Target, a Cro/CI family transcriptional regulator from Gammaproteobacteria: MSPIEVAVKAVGSQAALARELGVSAPFVSQMVSGVKNVPPGLCRAIEALTGGEVTAEQLRPDVFERVATESAA

Starting binder, a nanobody: QVKLEESGGGLVQAGGSLRLSCAASGSLSSYISMGWFRQAPGKEREFVADILFSKDSTYYADSVKGRFTIYRDNYKNTVYLQMNSLKPEDTAVYYCNADDRKTYQEYWGQGTQVTVSS

The site spans several parts of the target. A helix carrying R19, E20 and L21 ends in a loop at G22. P39 leads into another helix, which presents P40, G41, L42, R44 and A45. Further along lie R60 and the hydrophobic pair V63 and F64.

All structures and outcomes here are computed, and none has been measured. Residues are numbered sequentially along each chain, without an antibody numbering scheme. Every edit is to the binder, and each design is compared with the parent, the best design up to that point.

L52 in CDR2 only grazes the target's L21, G41, L42 and A45. Is L52H a good idea or a bad one for binding?

Prediction: A bad idea; binding drops. H52 rests against target L42, while the binder's K55 loses touch with target E20. A polar ring may suit these mostly nonpolar surroundings less well than leucine does.

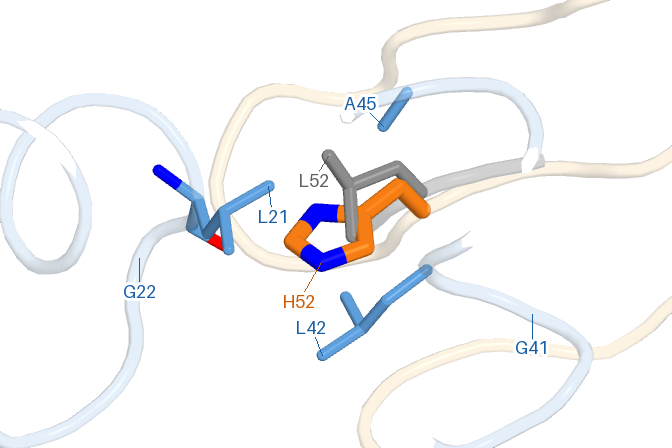
L52H beside target L21, G41, L42 and A45, with the old side chain in gray, the new one in orange and target residues in blue. Dashes in these pictures mark polar contacts in a single prediction; the description keeps to bonds found in a majority of the models.

S33 in CDR1 lies against the target's G41. Would the S33R variant be a stronger or a weaker candidate for binding?

Prediction: Much weaker, it seems, and the complex can no longer be placed with confidence. Glycine lets a partner come very close to the backbone, which probably leaves no room for arginine.

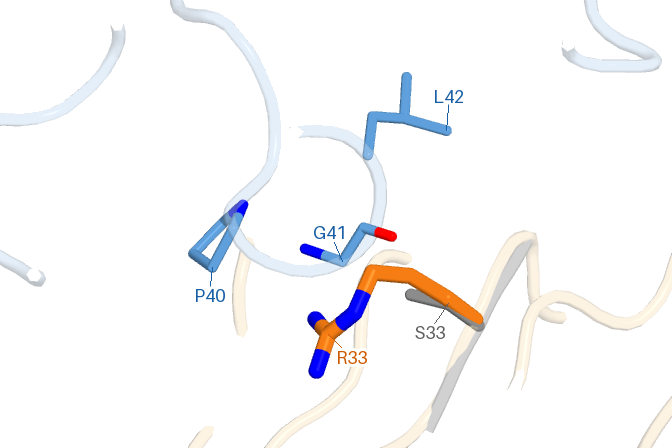
S33R laid onto the parent's pose, near target P40, G41 and L42.

S33 touches target G41, while E106 in CDR3 leans on target P40 and forms a salt bridge with target R60. If we make S33D and E106S, do we lose affinity?

Prediction: Yes, affinity falls sharply, and no reliable binding arrangement emerges. Pressing a charge against G41 could be costly, as could removing R60's partner, but this design cannot separate the two.

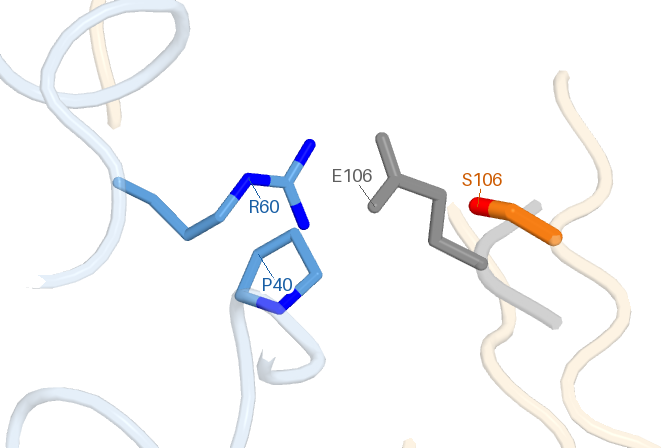
E106S with target P40 and R60.

In CDR2, K55 touches the target's E20, and Y59 lies across the target's R44 and A45. Does combining K55R with Y59W hurt binding?

Prediction: No, binding is essentially unchanged. R55 adds a salt bridge to E20, and W59 keeps both of tyrosine's contacts while reaching target A48. Each edit preserves the character of its side chain, which may explain the tolerance. The extra contacts bring no clear gain, so the starting design remains the parent.

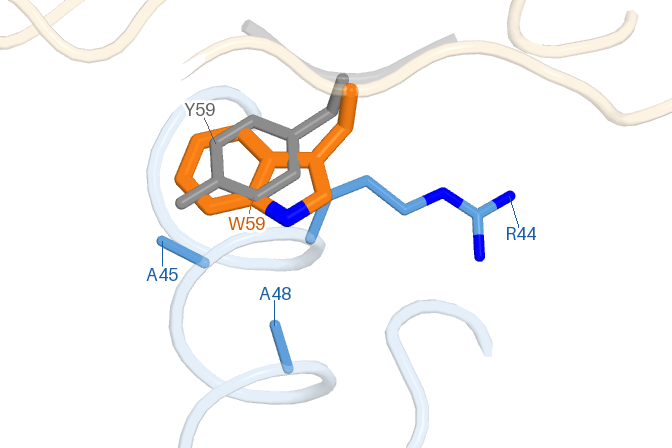
Y59W with target R44, A45 and A48.

What is the binding verdict on Y59K, which replaces the ring covering target R44 and A45?

Prediction: Unfavorable: weaker binding. K59 still meets R44 but leaves A45. A flexible chain is probably a poor substitute for a flat ring here, and it also brings a positive charge close to an arginine.

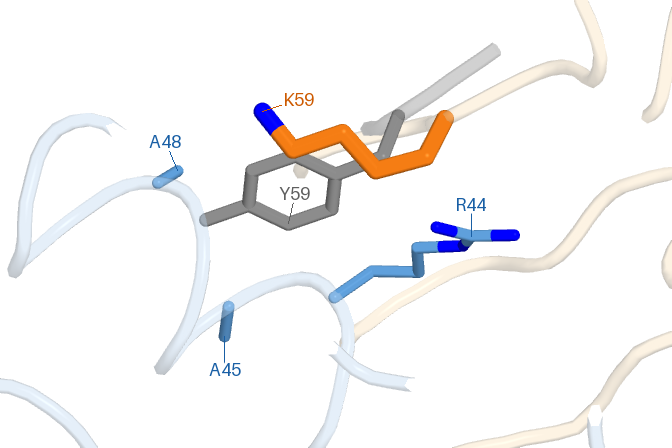
Y59K with target R44, A45 and A48.

S54 in CDR2 hydrogen-bonds to the backbone of target L21 and touches target G22. Good idea or bad idea for binding: S54F?

Prediction: Good idea; affinity rises. F54 gives up the hydrogen bond but spreads over target E20, L21 and G22. Elsewhere, the binder's L52 settles against target L42, and its K55 leaves E20. A broad ring seems to cover this helix end better than a small hydroxyl can. The S54F design becomes the parent.

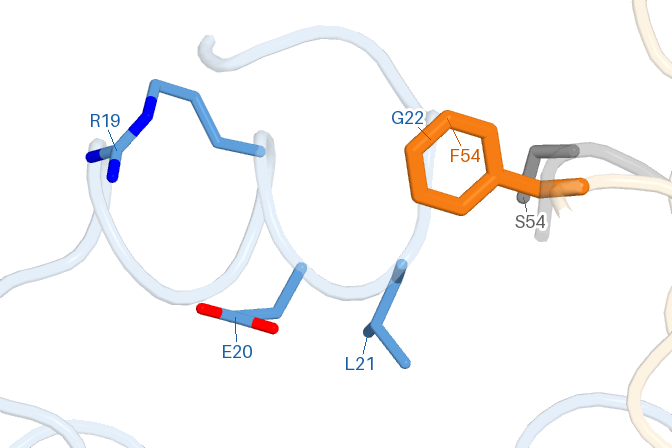
S54F with target R19, E20, L21 and G22.

The new parent still has Y59 over target R44 and A45. Would Y59L make it a stronger or a weaker binder?

Prediction: Far weaker, it seems. L59 touches the same two residues. The binder's K55 gains a salt bridge to target E20, and its L52 loses target L42. These contacts do not explain so large a drop, though they hint that ring shape matters beyond hydrophobicity.

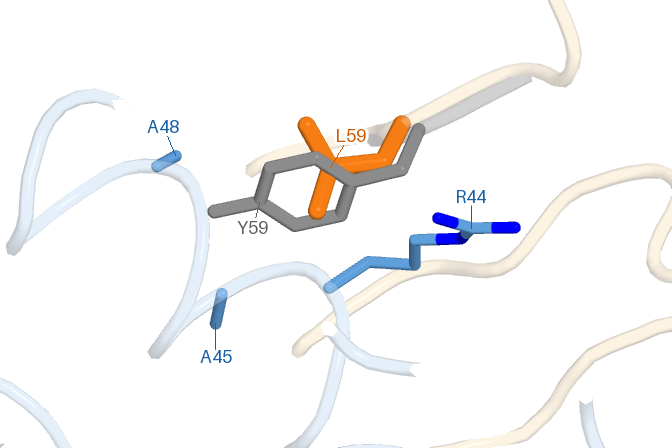
Y59L with target R44, A45 and A48.

D99 in CDR3 sits against target P39 and hydrogen-bonds to the backbone of target G41. Do we lose affinity with D99V?

Prediction: No, affinity is kept. V99 holds on to P39 without the hydrogen bond. The binder's N97 now touches target P40, and its T103 makes a backbone hydrogen bond to target K36. Valine's compact size and these new contacts may make up for the lost bond. With no clear gain, the parent keeps D99.

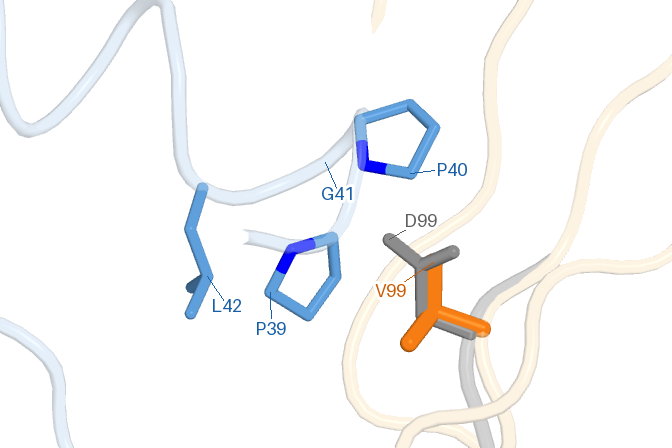
D99V with target P39, P40, G41 and L42.

D50 in CDR2 has only glancing contact with target P40, G41 and R44, while F54 covers target E20, L21 and G22. Do D50L and F54Y together hurt binding?

Prediction: Yes, they do. L50 rests on G41, and Y54 keeps the ring's contacts while adding a hydrogen bond to the backbone of target R19. The binder's L52 slips off target L42. Removing an acid near R44 could be the cost, but neither edit is tested alone.

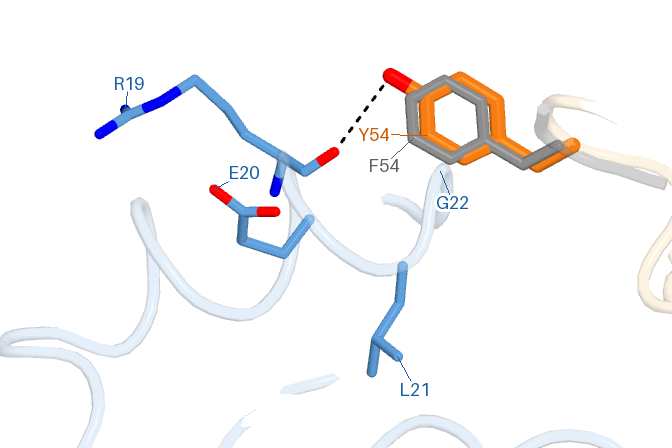
F54Y with target R19, E20, L21 and G22.

Y59E puts an acid where the ring meets target R44 and A45. What is the verdict on binding?

Prediction: Unfavorable: binding weakens. E59 forms a salt bridge with R44 but loses A45. The binder's Y60 gains a backbone hydrogen bond to R44, and its K55 pairs with target E20. Meanwhile its L52 leaves target L42, and its framework residue E44 leaves target R66 and comes near the like-charged target E65. Charge pairing apparently cannot replace the ring.

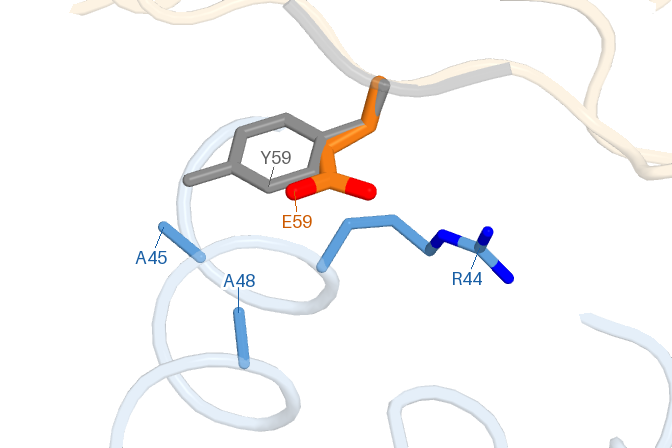
Y59E with target R44, A45 and A48.

Y59M offers target R44 and A45 a flexible, nonpolar chain in place of tyrosine. Is that a good or a bad idea for binding?

Prediction: A bad idea; binding drops steeply. M59 touches only R44, and a new salt bridge from the binder's K55 to target E20 does not rescue it. Lysine, leucine, glutamate and methionine differ widely, so the likeliest common problem is that none has a flat ring.

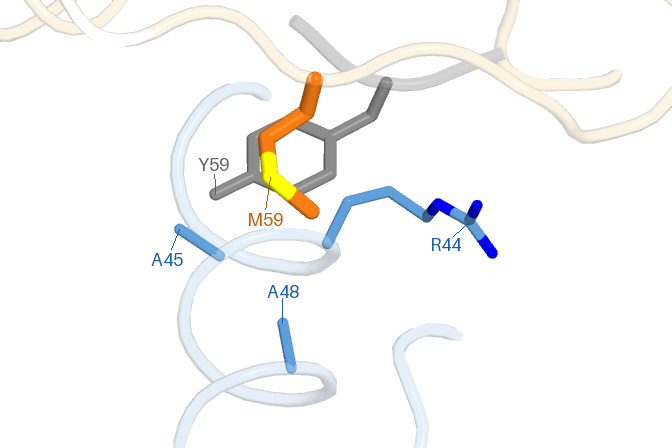
Y59M with target R44, A45 and A48.

D99 contacts target P39 and the backbone of target G41. Is the D99Y variant a stronger or a weaker candidate?

Prediction: Much weaker, it seems, with no trustworthy model of the complex. Since valine is tolerated, the missing hydrogen bond is unlikely to be the whole cause. Tyrosine is probably too bulky for this spot.

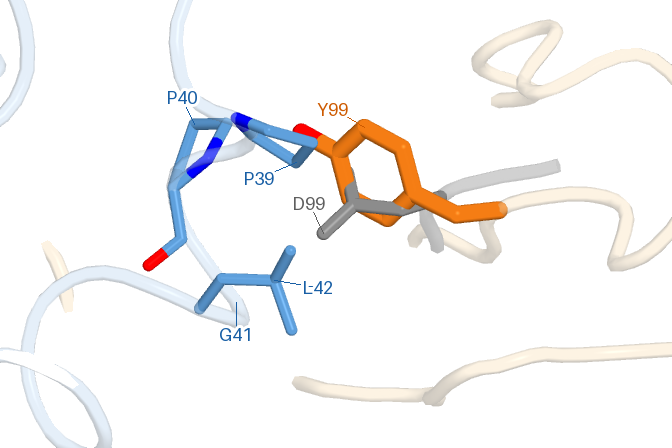
D99Y with target P39, P40, G41 and L42.

F54 lies over target E20, L21 and G22. If we make F54H, does affinity suffer?

Prediction: No, it holds steady. H54 stays on L21 and G22 and hydrogen-bonds to the backbone of target R19. It loses E20, and the binder's L52 loses target L42. A smaller ring with a polar contact seems a fair exchange, but F54 stays in the parent.

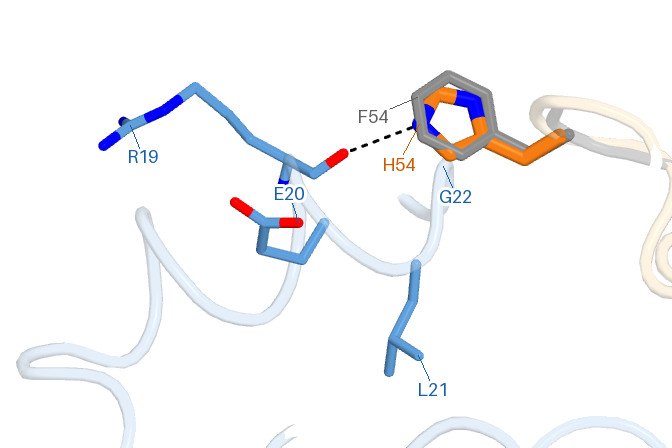
F54H with target R19, E20, L21 and G22.

F54 covers target E20, L21 and G22, and E106 touches target P40 while pairing with target R60. Does making both F54L and E106N hurt binding?

Prediction: Yes, severely. L54 retains only G22, and N106 keeps P40 but has no salt bridge. Two separate parts of the interface lose contacts, and this design alone cannot divide the cost between them.

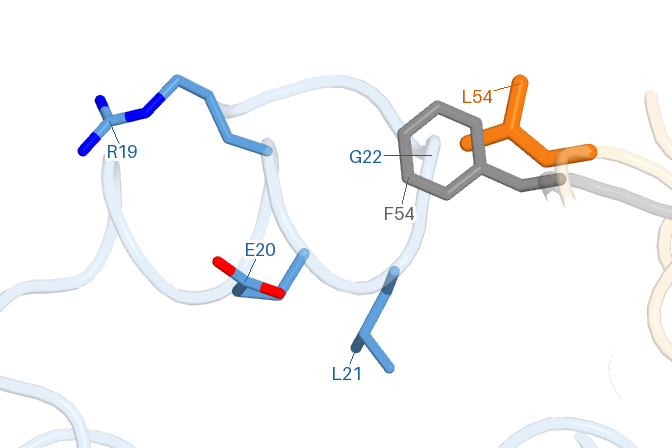
F54L, made together with E106N, beside target R19, E20, L21 and G22.

What is the binding verdict on F54L by itself, replacing the ring over target E20, L21 and G22?

Prediction: Unfavorable: weaker binding, though less so than with the double edit. L54 merely brushes target R19 and G22, so a branched chain appears unable to cover the helix end as a ring does. The comparison also suggests that E106N carries its own cost, probably the salt bridge to target R60.

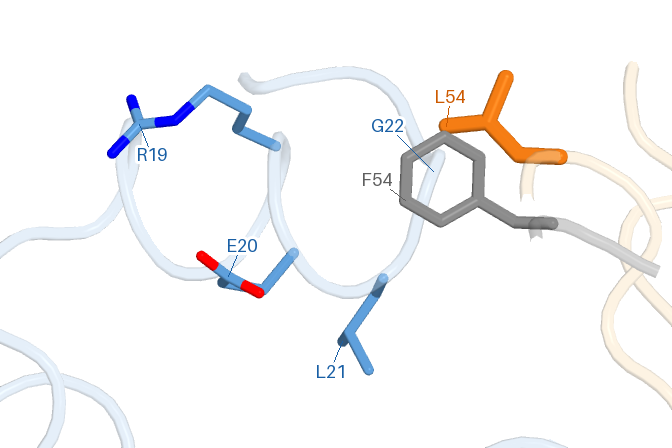
F54L alone with target R19, E20, L21 and G22.

S57 in CDR2 has no consistent contact with the target. Is S57R a good idea or a bad idea for binding?

Prediction: A good idea; affinity rises. R57 forms both a salt bridge with target E20 and a hydrogen bond to its backbone, although the binder's L52 loses its contact with target L42. Arginine's reach and multiple donors probably let it grip E20 in two ways from a previously idle position. This design, carrying S54F and S57R, becomes the parent.

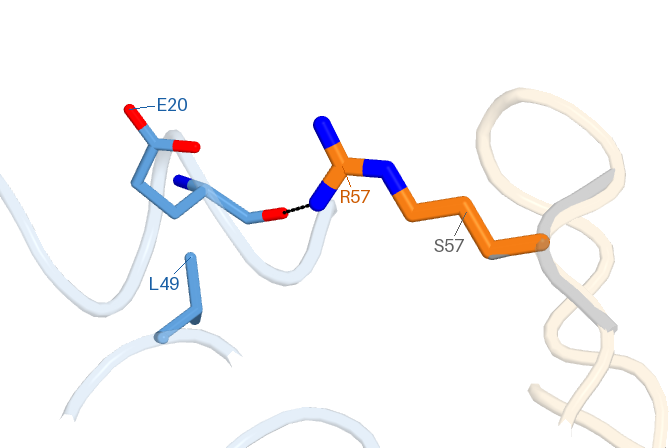
S57R with target E20 and L49.

S33 sits against target G41, and Y59 against target R44 and A45. Would a variant with S33A and Y59H bind more strongly or more weakly?

Prediction: More strongly, it seems. A33 and H59 keep the same partners, while the binder's Y104 loses target V23, so the contacts do not explain the gain. Alanine remains small and histidine remains a flat ring, in keeping with the earlier designs, but neither can be credited alone. Both edits pass into the parent.

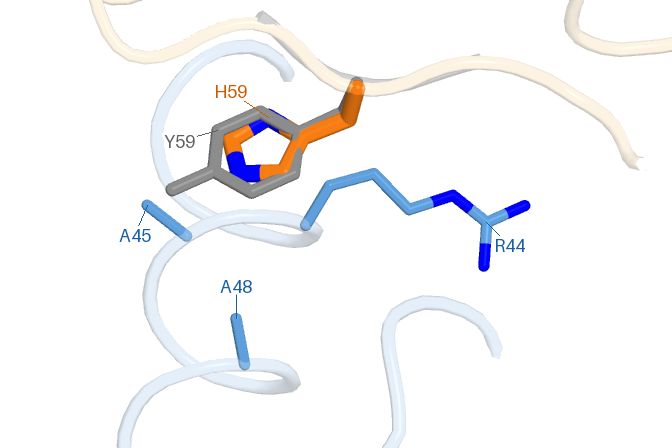
Y59H with target R44, A45 and A48.

In CDR3, D99 touches target P39 and bonds to the backbone of target G41, while R101 bonds to the backbone of target G22. If we make D99W and R101W, do we lose affinity?

Prediction: Yes, a great deal. W99 lies against target P39 and P40, and W101 finds no lasting contact. Both backbone hydrogen bonds are gone. Excess bulk at 99 and the loss of the bond from 101 are both plausible causes.

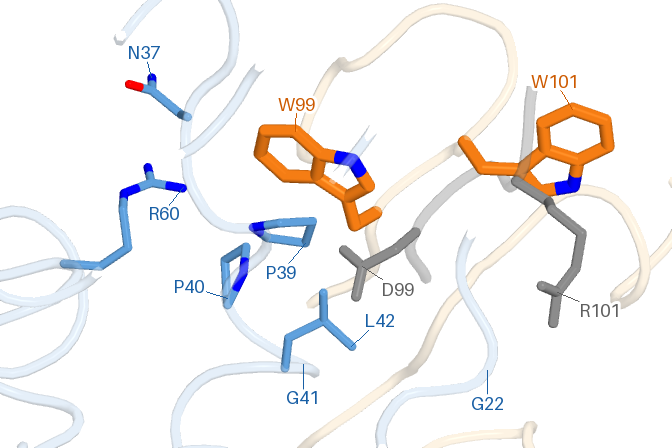
D99W and R101W with target G22, P39, P40, G41 and L42.

D99L and R101H replace the same two residues, which bond to target G41 and G22 respectively. Do they hurt binding?

Prediction: Yes, badly. L99 touches target P39 and L42, but H101 makes no stable contact. The binder's Y104 gains target V23 and a hydrogen bond to the backbone of target S24. However, its I32 loses target L42, and its framework residues R45 and W108 lose their links to target D62 and V63 respectively. Such scattered losses suggest that the whole binder shifts, though either edit could be responsible. The parent stands.

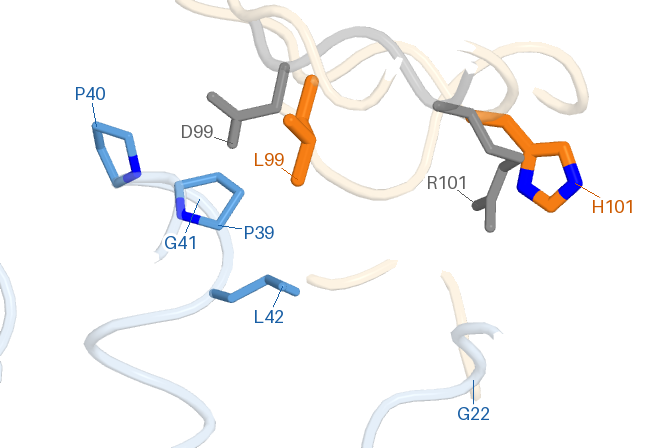
D99L and R101H with target G22, P39, P40, G41 and L42.

The best design overall carries S33A, S54F, S57R and Y59H. It is predicted to bind far better than the starting nanobody, and its interface is modelled with confidence.

Final sequence: QVKLEESGGGLVQAGGSLRLSCAASGSLSSYIAMGWFRQAPGKEREFVADILFFKDRTHYADSVKGRFTIYRDNYKNTVYLQMNSLKPEDTAVYYCNADDRKTYQEYWGQGTQVTVSS

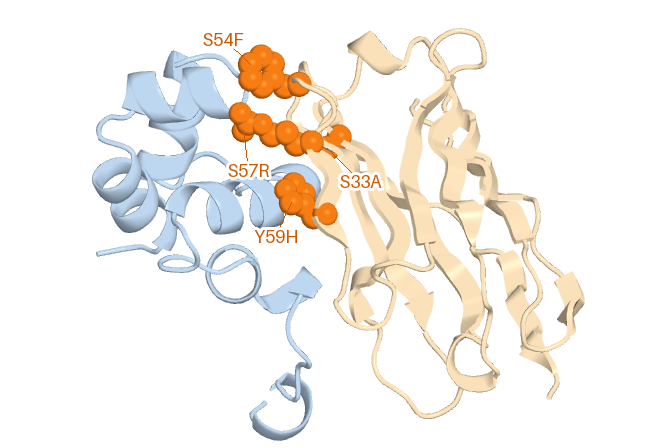
The whole final complex, with the target in pale blue, the binder in pale orange and the side chains that differ from the start as orange spheres.

For this target, the predictions favor a flat ring at binder position 54, phenylalanine or histidine, over the helix end at target L21 and G22, with an arginine at 57 to engage target E20. They favor another ring at 59 against target R44 and A45. Histidine, tyrosine and tryptophan all appear there in designs that hold or improve predicted binding, whereas charged and aliphatic chains fall short.

Near target P39 and G41, compact side chains are preferred: alanine or serine at 33, and aspartate or valine at 99. Leucine fares better than histidine at 52, beside target L42. The predictions also support keeping E106 paired with target R60 and, less certainly, R101 bonded to target G22. The binder's framework residues F37, R45, F47 and W108 complete the modelled interface around target D62, V63 and F64, although no edit tests them.

The changes to avoid are bulk near target G41, loss of either ring, and reliance on a new salt bridge to make up for a poorer fit in shape.